# Nanobody swaps against the UPF0102 protein HNQ80_003915

The surface this nanobody covers consists of one face of a helix, a neighbouring strand and nearby loops, with hydrophobic side chains set among arginines and asparagines. It belongs to the UPF0102 protein HNQ80_003915 from Anaerosolibacter. All structures and outcomes here are computed predictions, with no measurements behind them.

Target sequence: MKGYNREIGIQGENAAIRYLVNQGYVVIERNYRSRYGEIDIIAKDNNMIVFVEVKTRSNLAYGRPAEAIDYRKTRHLRYTAQQYIQWKGLYDCGCRFDAIEVVIGSLNTRSKINHIRNIIE

Starting nanobody: QVQLQESGGGLVQAGGSLRLSCAASGSLSGIIYFGWYRQAPGKEREQVAGITDDGTTNYADSVKGRFTISRDNDTVYLQMNSLKPEDTAVYYCAAYQLSSSGSGGIKLYWGQGTQVTVSS

The two are predicted to dock like this:
């Protein structure tokens, strides 16, 4: 089951990247890591830097409610995003945090995407 | 490294058709998206059409029903029908590539562009 869950997570992240590019975002980074935490995808929407968390579910979990966003993880996301902004010198850009929920499709179906903007204020 | 070479641009009368080609070469594994973009003089570059590695396509509203993106192996096509003077622009091919490591970066590649001019 561990290898299955990791593979599902990779499929979900790739589906989210495909979605974002199709929506006209410029996808800059994936799997950005700091000592404070990780950010799955970093993208740009014009002058806005968008930090994206990906939540992936398989069709085997069909009908389950999406997990609530863990507010304790929110602080680690902010610290990690701050480190990225400092590292890249992006002080003149606005930023926001989004979530993308991916339900991995079964054999002949495509993944379903739910893009939730501004999950952190 | 990925190289993108556009061809098929030119001058065409309004109502006509044109087919653009984008030949991709180099290290092509991990490409998840090809797109056609255009930029008219004095305007920002805009996405025209795109195709993912799973075959999903997207089109700008201004070209829906007139343009068709397709892919055959390492060549991506844009069939442009019912052309209008407003379609006059430099057309660029672009590709997104993901690293094989799964934790690597994303690379965005651009072609040099090909001019499309639609006369009335």
């Amino acid at each position: 089951m561990k290898g299955y869950n990791r593979e599902i997570g990779i499929q979900g992240e790739n589906a989210a990247i495909r979605y974002l590019v199709n929506q006209g975002y410029v996808v800059i980074e994936r799997n950005y890591r700091s000592r404070y935490g990780e950010i799955d995808i970093i993208a740009k929407d014009n002058n806005m830097i968008v930090f994206v968390e990906v939540k992936t579910r398989s069709n085997l979990a069909y009908g389950r409610p999406a997990e609530a966003i863990d507010y304790r993880k929110t602080r680690h996301l902010r610290y990690t995003a701050q480190q990225y902004i400092q590292w890249k010198g992006l002080y003149d850009c606005g930023c926001r945090f989004d979530a993308i929920e991916v339900v991995i499709g079964s054999l002949n179906t495509r993944s379903k995407i739910n893009h939730i903007r501004n999950i952190i204020e | 490294q990925v190289q993108l070479q556009e061809s098929g641009g030119g001058l065409v009368q309004a109502g006509g058709s044109l087919r653009l080609s984008c030949a991709a070469s180099g290290s092509l594994s991990g490409i998840i998206y090809f797109g056609w973009y255009r930029q008219a003089p004095g305007k920002e570059r805009e996405q025209v059409a795109g195709i993912t590695d799973d075959g999903t396509t997207n089109y700008a509203d201004s070209v829906k029903g007139r343009f068709t993106i397709s892919r055959d192996n390492d060549t991506v096509y844009l069939q442009m029908n019912s052309l209008k003077p407003e379609d006059t622009a430099v057309y660029y091919c672009a590709a997104y590539q993901l690293s094989s490591s799964g934790s690597g970066g994303i690379k965005l590649y651009w072609g040099q562009g090909t001019q499309v001019t639609v006369s009335s």

Every swap is in the binder. Each mutant is compared with the parent sequence, meaning the best design so far.

## p.Thr56Ile, p.Leu98Val and p.Ile106Val

In CDR2, Thr56 hydrogen-bonds to target Arg110. In CDR3, Leu98 lies against target Asn14, Ile17 and Arg30, and Ile106 against target Ile17 and Val27. The mutant complex is predicted to be about as tight as that of the parent sequence, which stays.

Ile56 rests on target Arg110, Val98 keeps only target Asn14, and Val106 meets target Val27 and Arg30. New contacts, from binder Ile32 to target Ile17 and binder Thr52 to target Asn22, may offset the losses.

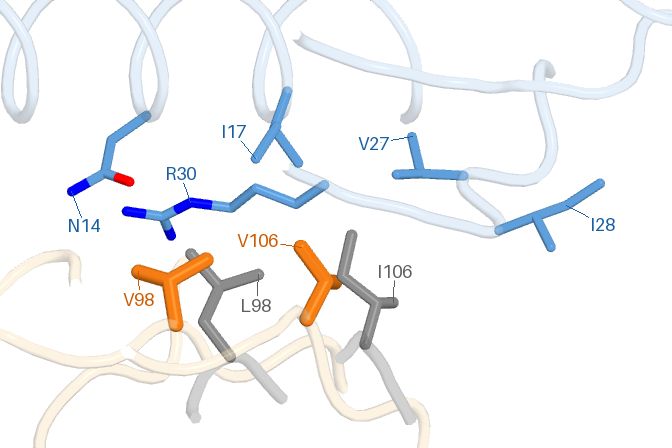
Swaps p.Ile106Val and p.Leu98Val, old side chains gray and new ones orange, with target Asn14, Ile17, Val27 and Arg30 in blue. Dashes in these pictures mark polar contacts in a single prediction; a bond that most other predictions lack is treated as absent in the text.

## p.Asp53Asn

Asp53 in CDR2 forms a salt bridge with target Arg18. With this swap, the binder is expected to hold the target more loosely, so Asp53 stays. No reliable pose emerges, but asparagine is similar in shape and uncharged, suggesting that the charge matters.

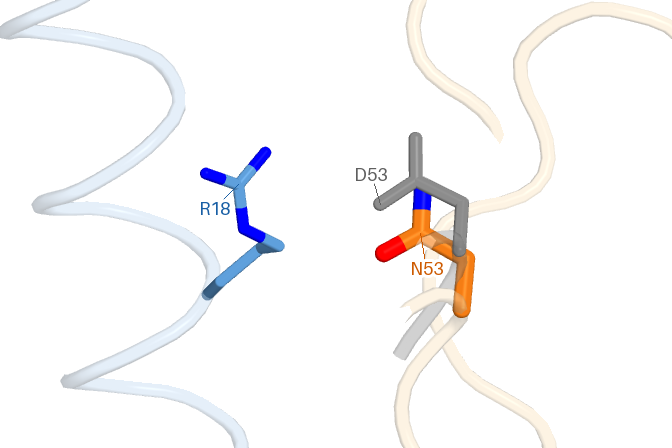
Swap p.Asp53Asn with target Arg18.

## p.Asn58Phe, p.Leu98Phe and p.Ile106Leu

Asn58 in CDR2 touches target Asn22, while binder Leu98 and Ile106 together cover target Asn14, Ile17, Val27 and Arg30. In the model, this form performs far worse than the parent sequence and is dropped. Its placement is uncertain. The rings may crowd the interface, but no single swap can be blamed.

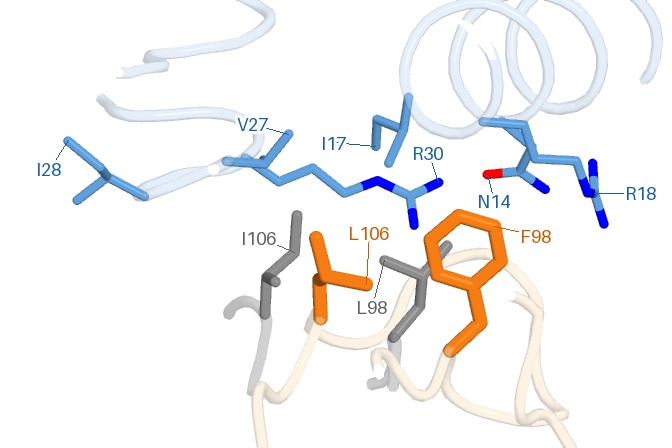
Swaps p.Ile106Leu and p.Leu98Phe with target Asn14, Ile17, Val27 and Arg30.

## p.Tyr33Thr, p.Tyr96Trp and p.Gly102Asp

Tyr33 in CDR1 covers target Val21 and Asn22. In CDR3, Tyr96 touches target Val21 and hydrogen-bonds to the backbone of target Val27, while the Gly102 backbone bonds to target Asn31. These swaps are expected to lower affinity greatly and are discarded. Without a dependable pose, disturbed packing around target Val21 is only one possible cause.

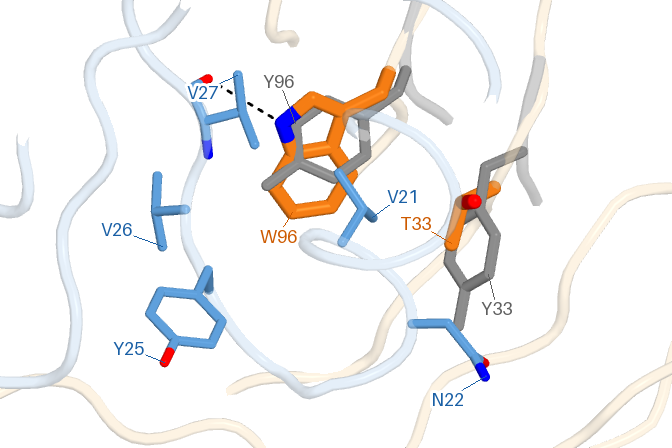
Swaps p.Tyr96Trp and p.Tyr33Thr with target Val21, Asn22 and Val27.

## p.Tyr33Leu and p.Leu98Thr

Binder Tyr33 sits on target Val21 and Asn22, and binder Leu98 on target Asn14, Ile17 and Arg30. Modelled with the target, the mutant seems a much weaker binder and is not kept. It cannot be placed with confidence. Losing the ring, making position 98 more polar, or both could be responsible.

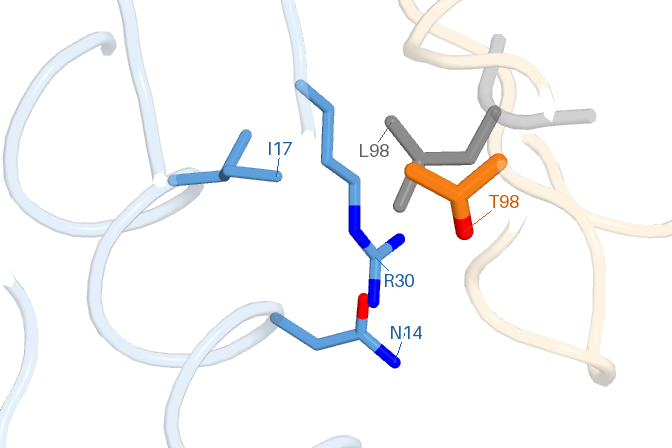
Swap p.Leu98Thr with target Asn14, Ile17 and Arg30.

## p.Asp54Glu, p.Thr56Trp and p.Ser103Trp

In CDR2, Asp54 grazes target Arg18 and Arg110, and Thr56 hydrogen-bonds to the latter. Ser103 in CDR3 brushes target Arg30 and Asn31. The mutant complex is predicted to be looser, so the parent sequence stands. No clear pose explains this, though the bulky tryptophans may fit poorly.

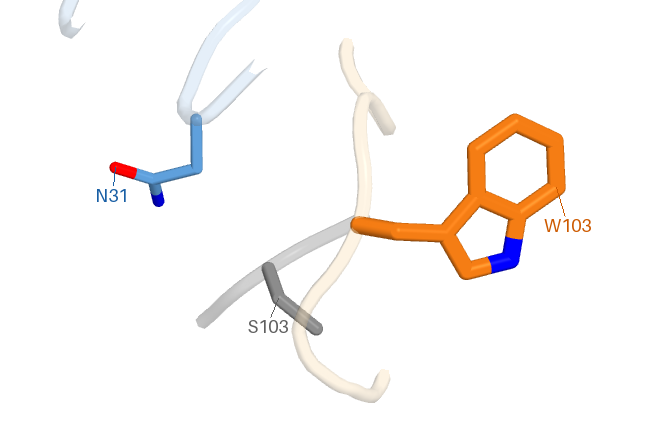
Swap p.Ser103Trp with target Asn31.

## p.Ile106Val

Binder Ile106 contacts target Ile17 and Val27. With valine there, the binder is expected to bind much as before, and the parent sequence is unchanged. Val106 keeps target Val27 and exchanges target Ile17 for Arg30, apparently an even trade.

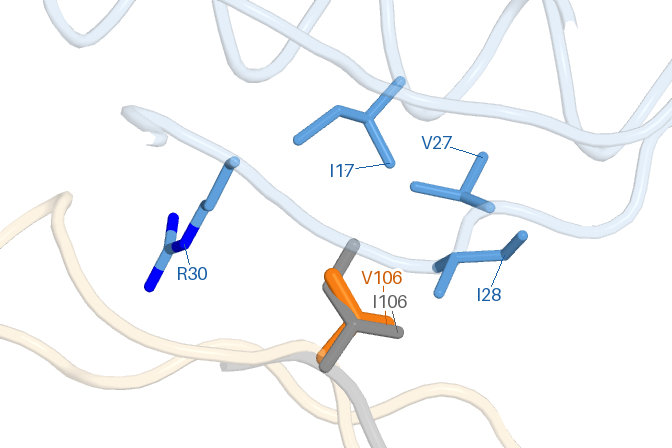
Swap p.Ile106Val with target Ile17, Val27 and Arg30.

## p.Tyr33Phe, p.Thr56Ile and p.Ile106Val

Binder Tyr33 touches target Val21 and Asn22, Thr56 bonds to target Arg110, and Ile106 meets target Ile17 and Val27. This form is predicted to perform better than the parent sequence and replaces it.

Phe33 retains the tyrosine's partners, Ile56 leans on target Arg110, and Val106 touches target Val27 and Arg30. Elsewhere in the binder, Asp54 gains a salt bridge to target Arg110, Thr52 reaches target Asn22, and Leu98 loses target Arg30. The salt bridge may help, as may shedding the tyrosine hydroxyl, but the gain cannot be assigned to one swap.

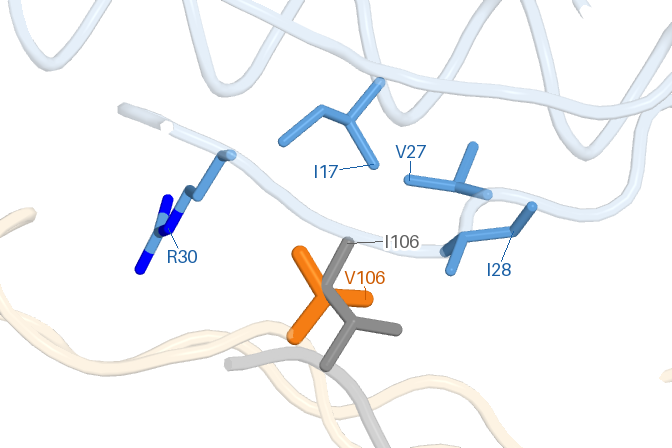
Swap p.Ile106Val with target Ile17, Val27, Ile28 and Arg30.

## p.Gly104Val

The backbone of Gly104 in CDR3 hydrogen-bonds to target Arg30. The swap is expected to lower affinity, so glycine stays. Valine touches that arginine but loses the bond, perhaps because a branched residue restricts the loop's backbone.

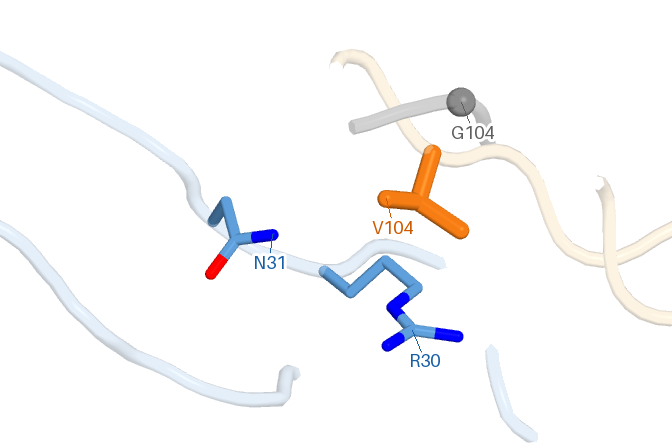
Swap p.Gly104Val with target Arg30 and Asn31.

## p.Tyr96Met

Binder Tyr96 rests on target Val21 and bonds to the backbone of target Val27. The modelled mutant appears to bind far more weakly and is set aside. Its pose is unresolved. Methionine has neither ring nor hydroxyl, which probably let tyrosine span helix and strand.

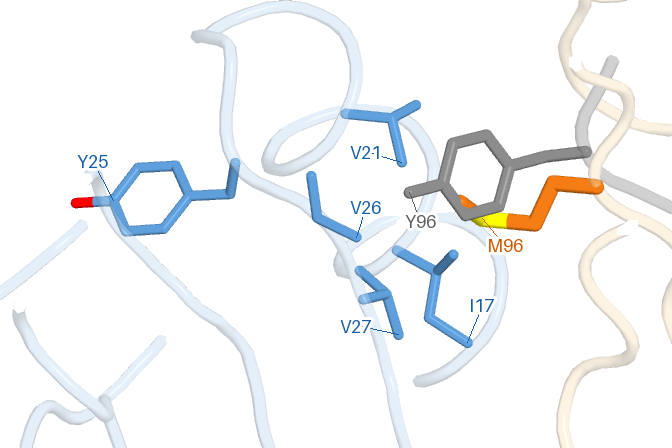
Swap p.Tyr96Met with target Ile17, Val21 and Val27.

## p.Asp53Leu

Binder Asp53 pairs with the positive charge of target Arg18. The complex bearing leucine is predicted to be far looser, and the swap is dropped. No trustworthy pose results. Both leucine and asparagine remove the charge, strengthening the inference that the salt bridge is important.

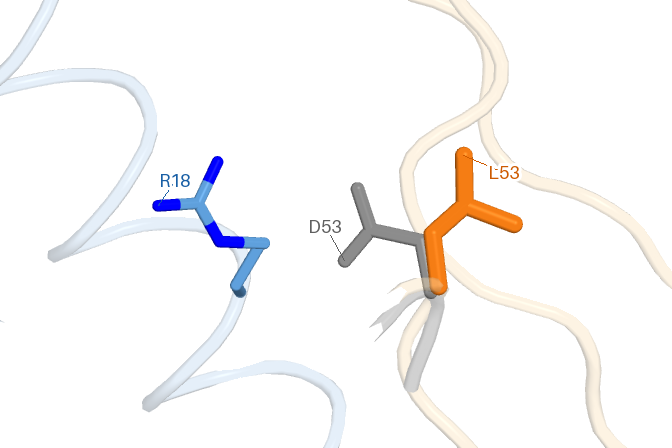
Swap p.Asp53Leu with target Arg18.

## p.Asn58Ser

In the current parent sequence, Asn58 touches target Asn22 and hydrogen-bonds to its backbone. With serine, the binder is expected to bind more tightly, and this mutant becomes the parent sequence.

Ser58 keeps those contacts and adds a hydrogen bond to the target Asn22 side chain, so its short polar group probably fits better. Binder Asp53 now packs against target Arg18 in place of binder Thr52, and binder Leu98 regains target Arg30.

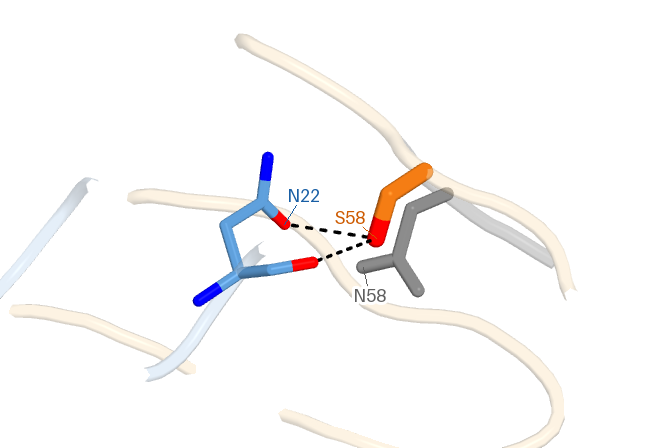
Swap p.Asn58Ser with target Asn22.

## p.Thr52Lys

Thr52 in CDR2 lies against target Asn22. The lysine form performs far worse in the model than the parent sequence, which stays. No convincing pose is found. A long, positive side chain may be both cramped and repelled by target Arg18.

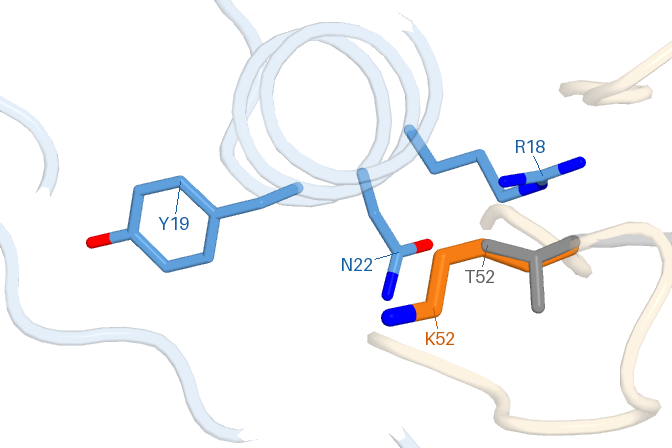
Swap p.Thr52Lys overlaid on the parent sequence's pose, with target Arg18, Tyr19 and Asn22.

## p.Gly50Ser and p.Tyr96Arg

Gly50 in CDR2 only skims target Asn22, while binder Tyr96 engages target Val21 and Val27. The pair is expected to reduce affinity sharply and is not carried forward. The binding geometry is uncertain. Losing tyrosine could suffice, as the methionine mutant suggests, but Ser50 may contribute.

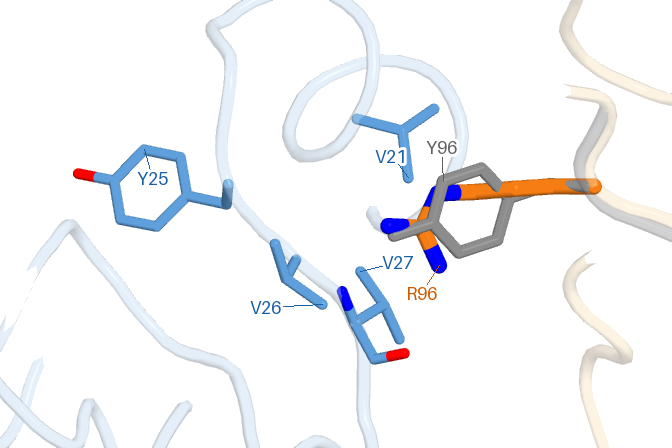
Swap p.Tyr96Arg overlaid on the parent sequence's pose, with target Val21, Tyr25 and Val27.

## p.Thr57Ile and p.Lys107Phe

Thr57 in CDR2 lightly touches target Asn22, and Lys107 in CDR3 has no consistent target partner. Modelled in complex, the mutant seems a stronger binder and becomes the parent sequence. Ile57 remains marginal and Phe107 makes no lasting contact, so the contacts do not explain the gain.

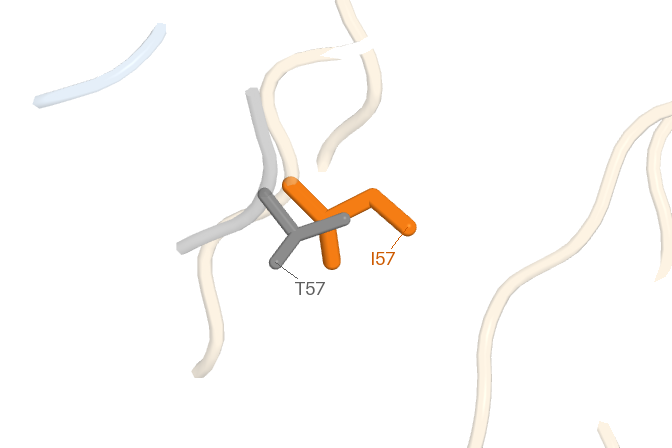
Swap p.Thr57Ile, with no target residue near enough to draw.

## p.Thr52Phe

Binder Thr52 still contacts target Asn22. The complex with phenylalanine is predicted to be much looser, so threonine stays.

The ring reaches target Arg18, Val21 and Asn22. However, binder Phe33 loses target Asn22, binder Ser58 loses its bond to that residue's backbone, and the binder Asp54 backbone no longer bonds to target Arg110. As with lysine, excess bulk is a plausible cause.

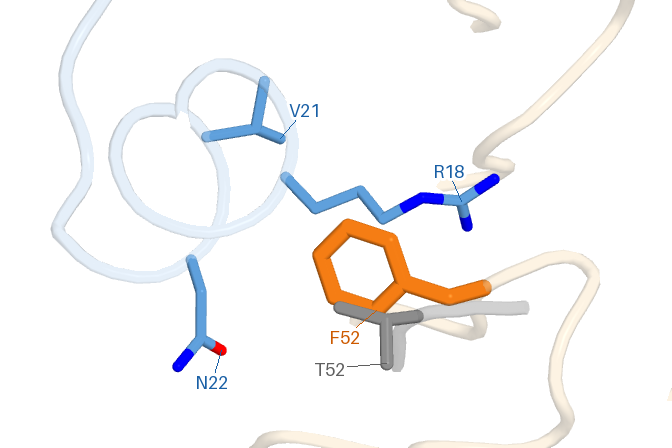
Swap p.Thr52Phe with target Arg18, Val21 and Asn22.

## The resulting design

The best design carries p.Tyr33Phe, p.Thr56Ile, p.Thr57Ile, p.Asn58Ser, p.Ile106Val and p.Lys107Phe. It is predicted to bind far better than the starting nanobody, with a confidently modelled interface.

Final sequence: QVQLQESGGGLVQAGGSLRLSCAASGSLSGIIFFGWYRQAPGKEREQVAGITDDGIISYADSVKGRFTISRDNDTVYLQMNSLKPEDTAVYYCAAYQLSSSGSGGVFLYWGQGTQVTVSS

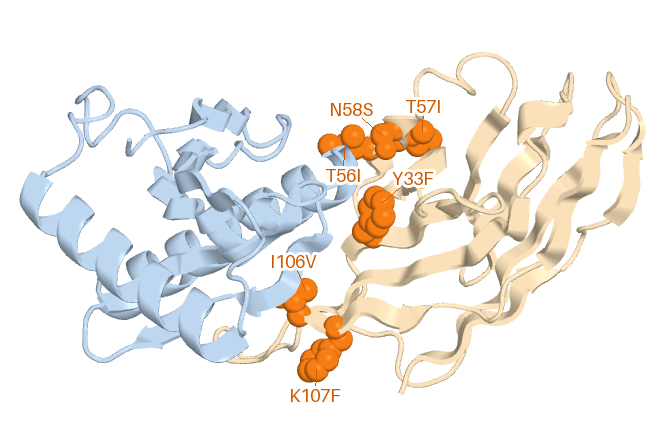
The whole final complex, target pale blue and binder pale orange, with side chains that differ from the start as orange spheres.

## What this target wants

Along the target helix, the predictions favor a negative charge at binder position 53, facing target Arg18, and small polar residues, Thr52 and Ser58, beside target Asn22. They favor aromatic binder residues over target Val21: Phe33, and Tyr96 with its hydrogen bond to the strand.

In CDR3, the favored design uses aliphatic Leu98 and Val106 to cover target Ile17 and Val27, while the backbones of Ser99, Gly102 and Gly104 bond to target Arg30 and Asn31. Binder Asp54 and Ile56 engage target Arg110. Support for binder Phe33, Ile56, Ile57 and Phe107 comes only from combined swaps.

In the binder, the predictions argue against neutralizing Asp53, putting a large side chain at position 52, replacing Tyr96 or introducing a branched residue at position 104.